The starting design is an 89-residue helical minibinder set against FlgB, a flagellar basal body rod protein from Rhodanobacteraceae. All structures and outcomes here are computed rather than measured, and real binding may differ.

Target sequence: MDITTEAVRVGLGMAQAQAWAASANIAGVDVPGAKVYRTDFSEALNALDAASRDVAGAGKALSGMSYERITDGIEKDPSRSADQVRLDDQVAQLNIANTTYRTLINGLSRHYALMQLAIKGE

Starting binder sequence: SAKEAAIEELKSEVKNQLNNLLKDVDDLSDDEKKLIEDIIKKVEDGEISEEDAKKLMEMLAKKAEEDPDNGMEYMTAIVMVFFLLIQLI

Modelled complex:
């Protein structure tokens, strides 16, 4: 699998995890005792950073970042309860995640178009 | 050529994402904004280098660690610049 597709896969995983966490928080806003989720993408971001520093070795850094590892960053936020959830903040986070997902898909499409042109020798 | 047109579309999308970063993220220092603005200009002028792309990606990765609330924006920009970096190599 080419390195650009791996980078997009990791980014898409992050966007999906963020959308899930925001959706869960929105759904729980009026539920007593509901968990409040946050995301921690440190491992995924470190993999992308490593890829940027060494493109030749980026495949190893990115392939090890499975969706399961990306979603392990979703955790209950112990500093907040459900009644501290700001709905407008969570809606904004959901919108950002959805926009991110679309942007990455579009970028991947452009990448494949360029690969196709390179195969044709143009 | 068709390849040149496709590269120009990629450059336009990268520029759009970097401008969105400048507009949407409040936690950027003057030096960080300056680097982003310099890169946007180099993309527009066709003078963007492999070193420029790597420098920007490094800064964005560090910002993502420092300011996780804007992590999605930083990540999107990193991946979009990475698309461009692959074309420079």

The binder's fourth helix lies along the target's helices, with Met72, Met75, Val79, Phe82 and Phe83 facing a largely nonpolar surface. Its first helix rests on target Leu114 and Leu117. Its third runs along the target from Leu45 to Arg53, where binder Glu58 forms a salt bridge.

With Met80→Ile, predicted binding comes out about equal to that of the starting design. On the fourth helix, methionine reaches target Thr103 and Gly107, whereas the shorter isoleucine keeps only Thr103. Contacts elsewhere are both gained and lost, and the mutation is not kept.

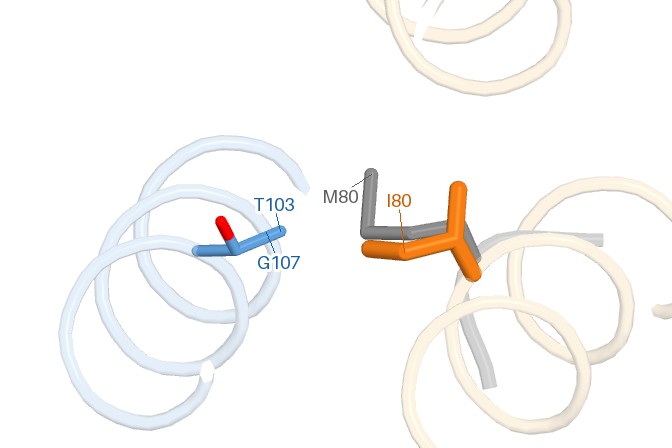
Met80→Ile beside target Thr103 and Gly107, with the old side chain gray, the new one orange and target residues blue. Here and below, any dashes link polar atoms that lie close in one sampled model; the text counts only contacts that most of the models share.

In the prediction, Glu13→Met appears to be neutral. This first-helix glutamate only grazes target Arg110, while methionine settles against Asn106 and Gly107. Binder Met80 meanwhile shifts from target Gly107 to Leu104, so packing may simply be redistributed. Glu13 stays.

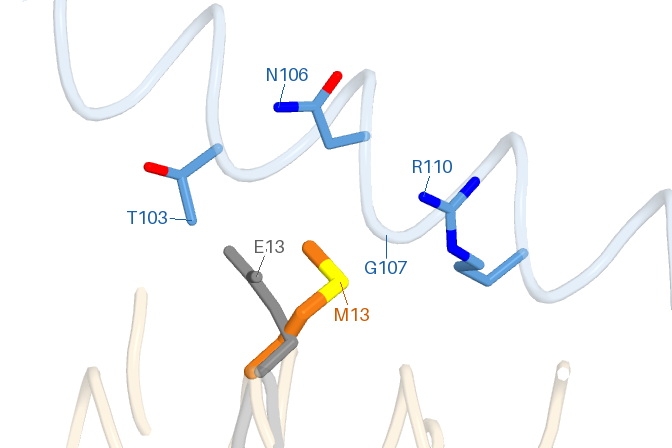
Glu13→Met near target Thr103, Asn106, Gly107 and Arg110.

As for Ala2→Gly, modelled binding is essentially unaffected. Removing the methyl group near the binder's tip turns its packing against target Leu117 into glancing contact with Leu117 and Glu122. That contact seems to matter little, and the starting design stands.

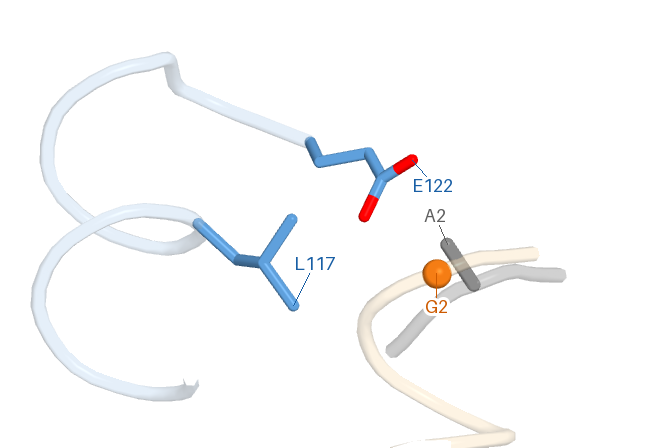
Ala2→Gly beside target Leu117 and Glu122.

With Glu9→Phe in place, the binder is predicted to match the starting design. The ring lies against target Arg110, which the first-helix glutamate only brushed. A few contacts form elsewhere and others disappear, leaving no clear benefit, so the mutant is set aside.

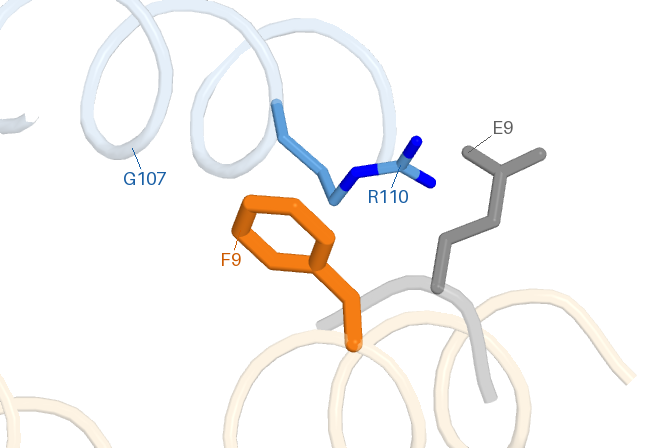
Glu9→Phe near target Gly107 and Arg110.

The binder carrying Lys3→Ser/Lys62→Gly also matches the starting design in computed binding. Serine gives up the packing of Lys3 against target Leu117 and Glu122, while position 62, on the third helix, has no steady target contact before or after. The binder's tip again looks tolerant, and neither mutation is kept.

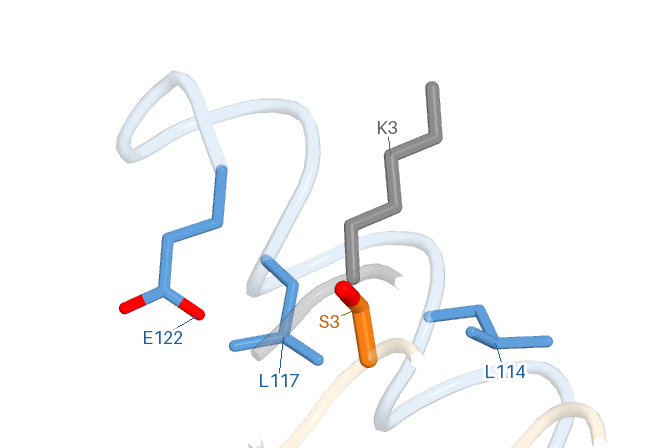
Lys3→Ser near target Leu114, Leu117 and Glu122.

When it comes to Glu65→Lys/Val79→Ile, predicted binding gets better. On the third helix, Glu65 scarcely reached target Asn46, whereas lysine packs against Asp49 and forms a salt bridge with it. On the fourth, isoleucine keeps valine's contact with target Leu104, and its extra carbon extends the packing to Ala7 and Val8. Charge pairing and fuller nonpolar packing are both plausible causes, but the mutations arrive together, so neither can claim the credit. Both are carried forward in the best design so far.

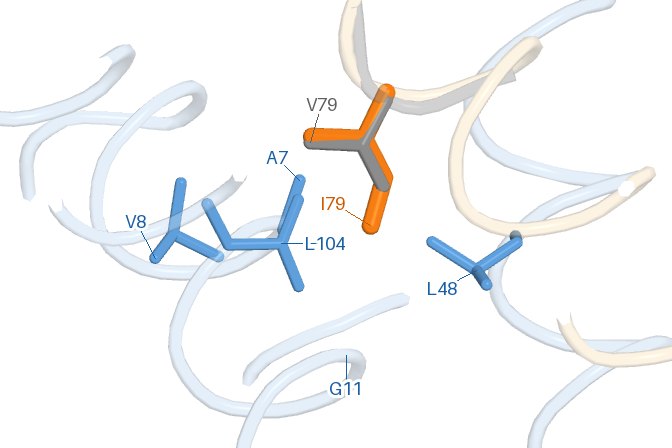
Val79→Ile among target Ala7, Val8, Gly11, Leu48 and Leu104.

With Glu58→Lys, computed binding comes out level with the best design so far. The salt bridge to target Arg53 gives way to two neighbouring positive charges, which ought to be unfavorable. The contacts do not explain the tolerance, though water may screen these flexible side chains. Glu58 stays.

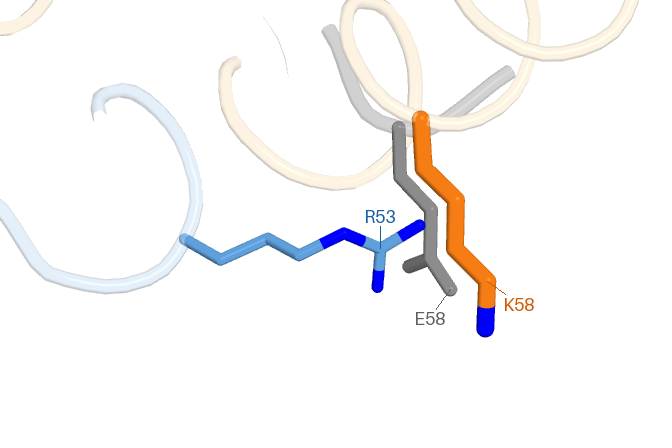
Glu58→Lys beside target Arg53.

In the model, Leu10→Met appears to be neutral. Leucine, on the first helix, lightly touches target Arg110 and Leu114, and methionine packs against both. Closer contact here brings no evident advantage, and leucine is retained.

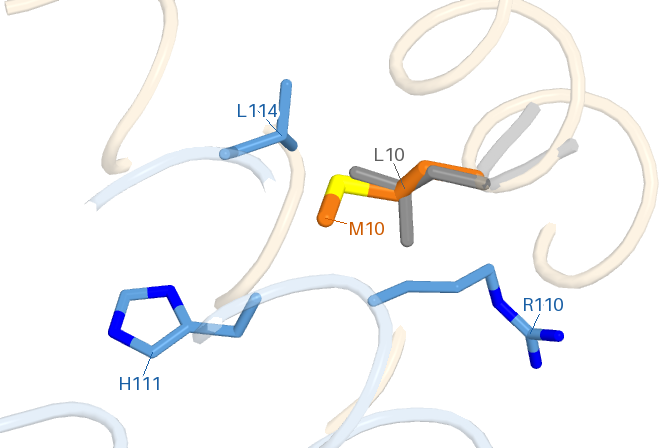
Leu10→Met near target Arg110, His111 and Leu114.

In the case of Leu10→Ala/Glu13→Ile, predicted binding suffers. In the best design so far, Glu13 forms a salt bridge with target Arg110. Isoleucine cannot do so and merely skims Thr103, while Ala10 has no steady target contact. The bridge from binder Lys65 to target Asp49 also disappears. Any of these losses could contribute, and the pair is dropped.

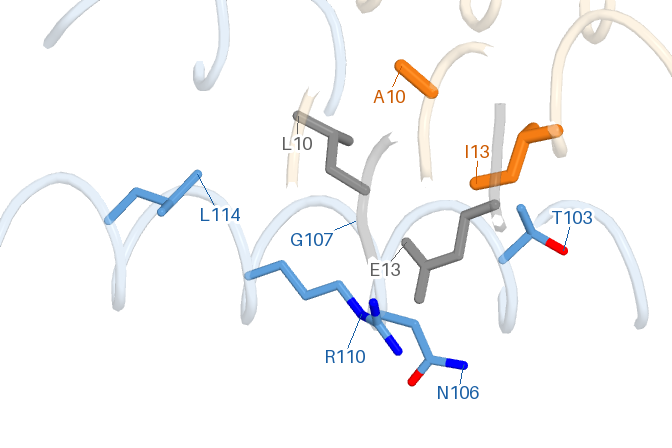
Leu10→Ala/Glu13→Ile near target Thr103, Asn106, Gly107, Arg110 and Leu114.

With Met72→Phe in place, the binder is expected to underperform the best design so far. Early in the fourth helix, methionine sits among target Met14, Ala15, Phe41 and Ile96. Phenylalanine keeps these neighbours and adds Gln18, Ala97 and Thr100, so touching more residues is no guarantee of improvement. A rigid ring may fit this site less comfortably than the flexible methionine, which stays.

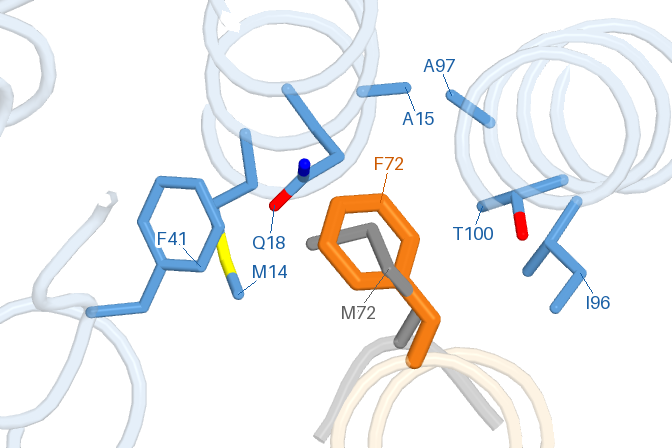
Met72→Phe among target Met14, Ala15, Gln18, Phe41, Ile96, Ala97 and Thr100.

The mutant carrying Met57→Gly falls behind the best design so far in modelled binding. Both residues only graze target Ser52, so direct contacts offer little explanation. Glycine makes a backbone more flexible and may loosen the third helix. The mutation is discarded.

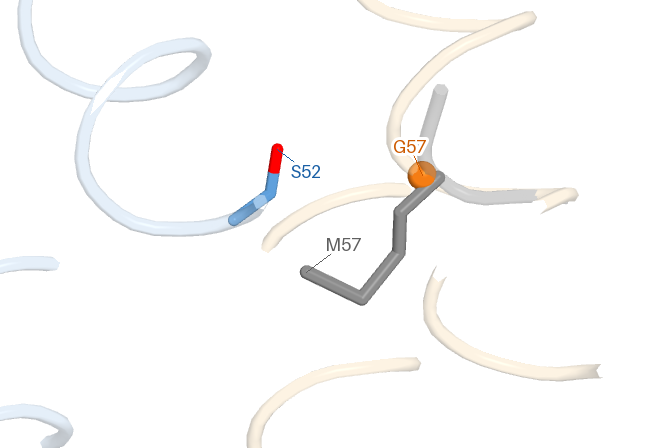
Met57→Gly beside target Ser52.

Turning to Ala61→Ser/Phe83→Pro, predicted binding gets far worse. Serine preserves the third helix's contact with target Asp49. Phe83, however, was nestled among target Thr4, Val8, Gly107, Leu108 and His111, and proline manages only a faint touch on Thr4. Proline also lacks the backbone NH that a helix uses for hydrogen bonding. It is the likelier culprit, although this mutant does not isolate it, and neither mutation is kept.

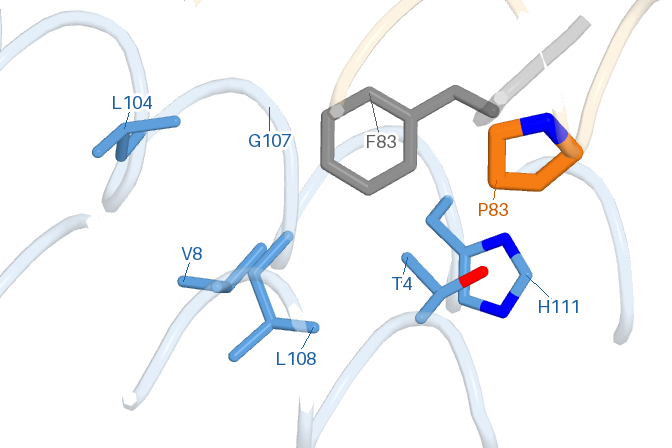
Phe83→Pro among target Thr4, Val8, Leu104, Gly107, Leu108 and His111.

With Leu10→Tyr, computed binding comes out weaker than for the best design so far. Tyrosine meets target Gly107 in place of leucine's light contacts with Arg110 and Leu114. Binder Phe83 loses target Leu108, and binder Gln87 loses target Leu114. Since methionine was tolerated here, the bulky ring may be crowding the fourth helix. Leu10 stays.

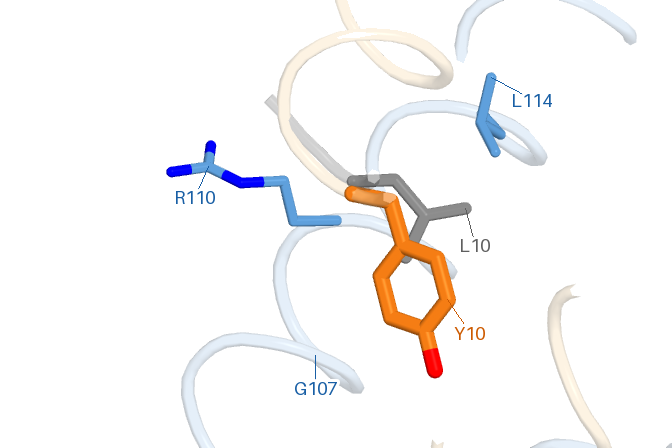
Leu10→Tyr near target Gly107, Arg110 and Leu114.

By the prediction, Asp38→Asn appears to leave binding unchanged. This second-helix position has no steady contact with the target in either form, which probably explains why its charge matters little. The mutation is not adopted.

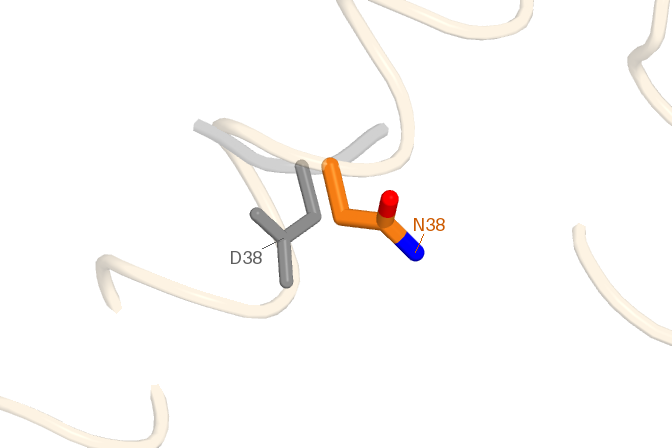
Asp38→Asn, with no target residue close enough to be drawn.

As for Glu13→Ile/Phe83→Pro, predicted binding suffers badly. The binder can no longer be placed on the target with confidence, so there are no new contacts to interpret. The mutations remove both a charge partner for target Arg110 and the ring lodged between target Val8 and His111. Both mutants containing Pro83 fall steeply, which casts suspicion on it, though it is not tested alone. The pair is dropped.

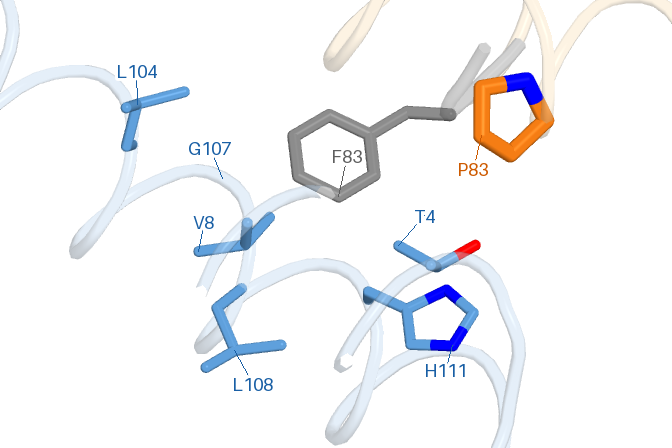
Phe83→Pro with target Thr4, Val8, Leu104, Gly107, Leu108 and His111.

With Ile79→Arg in place, the binder is predicted to fall far short of the best design so far. Isoleucine packed against target Ala7, Val8 and Leu104, and with arginine no reliable arrangement of the complex emerges. A long, charged side chain probably finds neither room nor a compensating partner in this nonpolar patch. Ile79 stays.

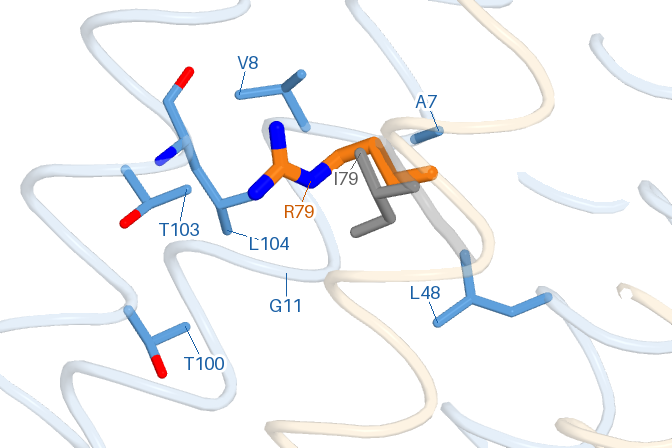
Ile79→Arg laid onto the earlier design's pose, among target Ala7, Val8, Gly11, Leu48, Thr100, Thr103 and Leu104.

The binder carrying Lys65→Phe trails the best design so far in computed binding. The ring lies against target Leu45, Asn46 and Asp49 but cannot reproduce lysine's salt bridge to Asp49. Binder Glu13 also loses its bridge to target Arg110. This partly polar stretch seems to suit lysine better than an aromatic ring, and lysine is retained.

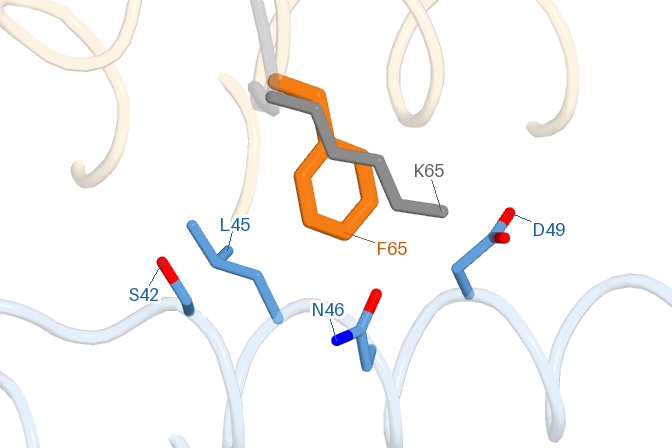
Lys65→Phe beside target Ser42, Leu45, Asn46 and Asp49.

When it comes to Gln87→Asp, predicted binding gets far better. Near the end of the fourth helix, glutamine packed only against target Leu114. Aspartate keeps that contact, packs against His111 and forms a hydrogen bond with it. The shorter side chain plausibly holds its carboxylate at a good distance from the histidine ring, and its charge may suit a region that also holds target Arg110. This mutant becomes the best design so far.

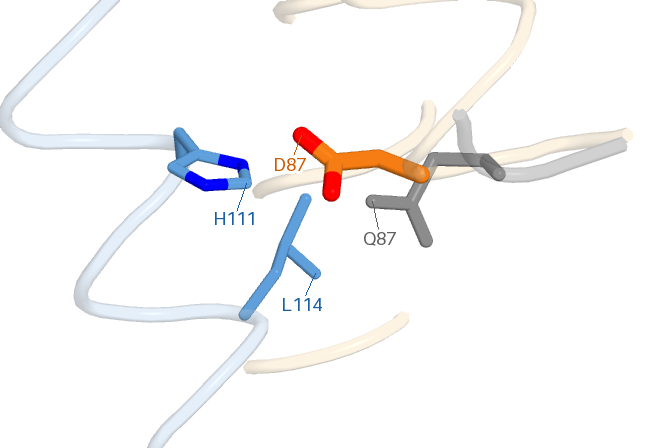
Gln87→Asp beside target His111 and Leu114.

With Met57→Ile, modelled binding comes out stronger than for the best design so far. Both side chains rest on target Ser52, so the visible differences lie elsewhere. Binder Lys54 gains target Ser52 and Arg53, and binder Lys65 gains target Ser42 while losing its salt bridge to Asp49. Binder Ala61 and Ile79 lose target Asp49 and Val8, respectively. The branched side chain may seat the third helix differently, though the contacts do not settle the cause. The mutation is kept.

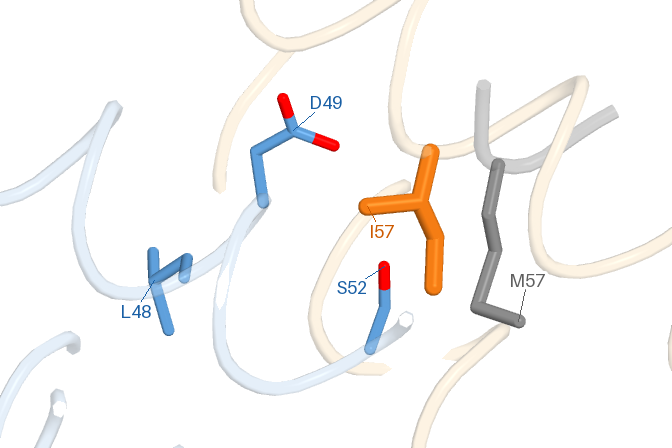
Met57→Ile near target Leu48, Asp49 and Ser52.

The best design overall carries Met57→Ile/Glu65→Lys/Val79→Ile/Gln87→Asp. It is predicted to bind far better than the starting design, and its interface is modelled with confidence.

Final binder sequence: SAKEAAIEELKSEVKNQLNNLLKDVDDLSDDEKKLIEDIIKKVEDGEISEEDAKKLIEMLAKKAKEDPDNGMEYMTAIIMVFFLLIDLI

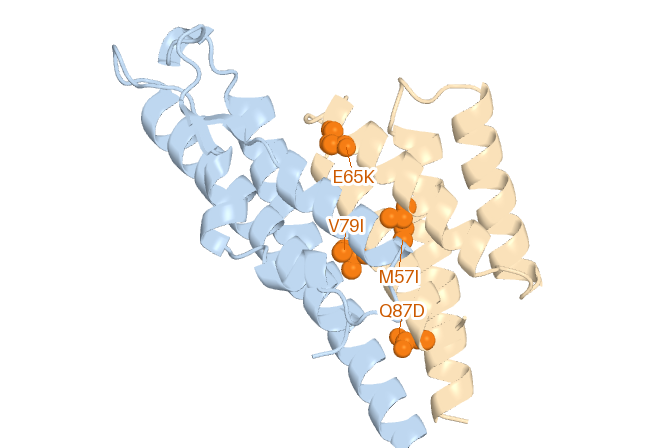
The whole final complex, with the target pale blue, the binder pale orange and the side chains that differ from the start as orange spheres.

Against this target, the predictions favor an unbroken fourth helix with a nonpolar face. That means a flexible methionine at binder position 72, near target Met14 and Phe41, an aliphatic residue such as isoleucine at 79, against target Ala7 and Leu104, and phenylalanine at 83, between target Val8 and His111. Binder Met75 and Phe82 extend this face but were not varied. At its end, aspartate at 87, hydrogen-bonded to target His111, gives the largest predicted gain.

On the third helix, the predictions favor isoleucine at 57, against target Ser52, and lysine over phenylalanine at 65. That lysine ends up hydrogen-bonded to target Asn46, so its value may lie in polar contact generally rather than in one salt bridge. On the first helix, leucine or methionine suits position 10. An acidic residue near target Arg110 may also help, a role that binder Glu9 fills in the final complex.

The predictions most strongly disfavor arginine at 79 and, on the evidence of paired mutations, proline at 83. They also argue against glycine at 57, against shrinking position 10 while removing the charge at 13, and against aromatic rings at 10, 65 and 72, even where the ring touches more of the target.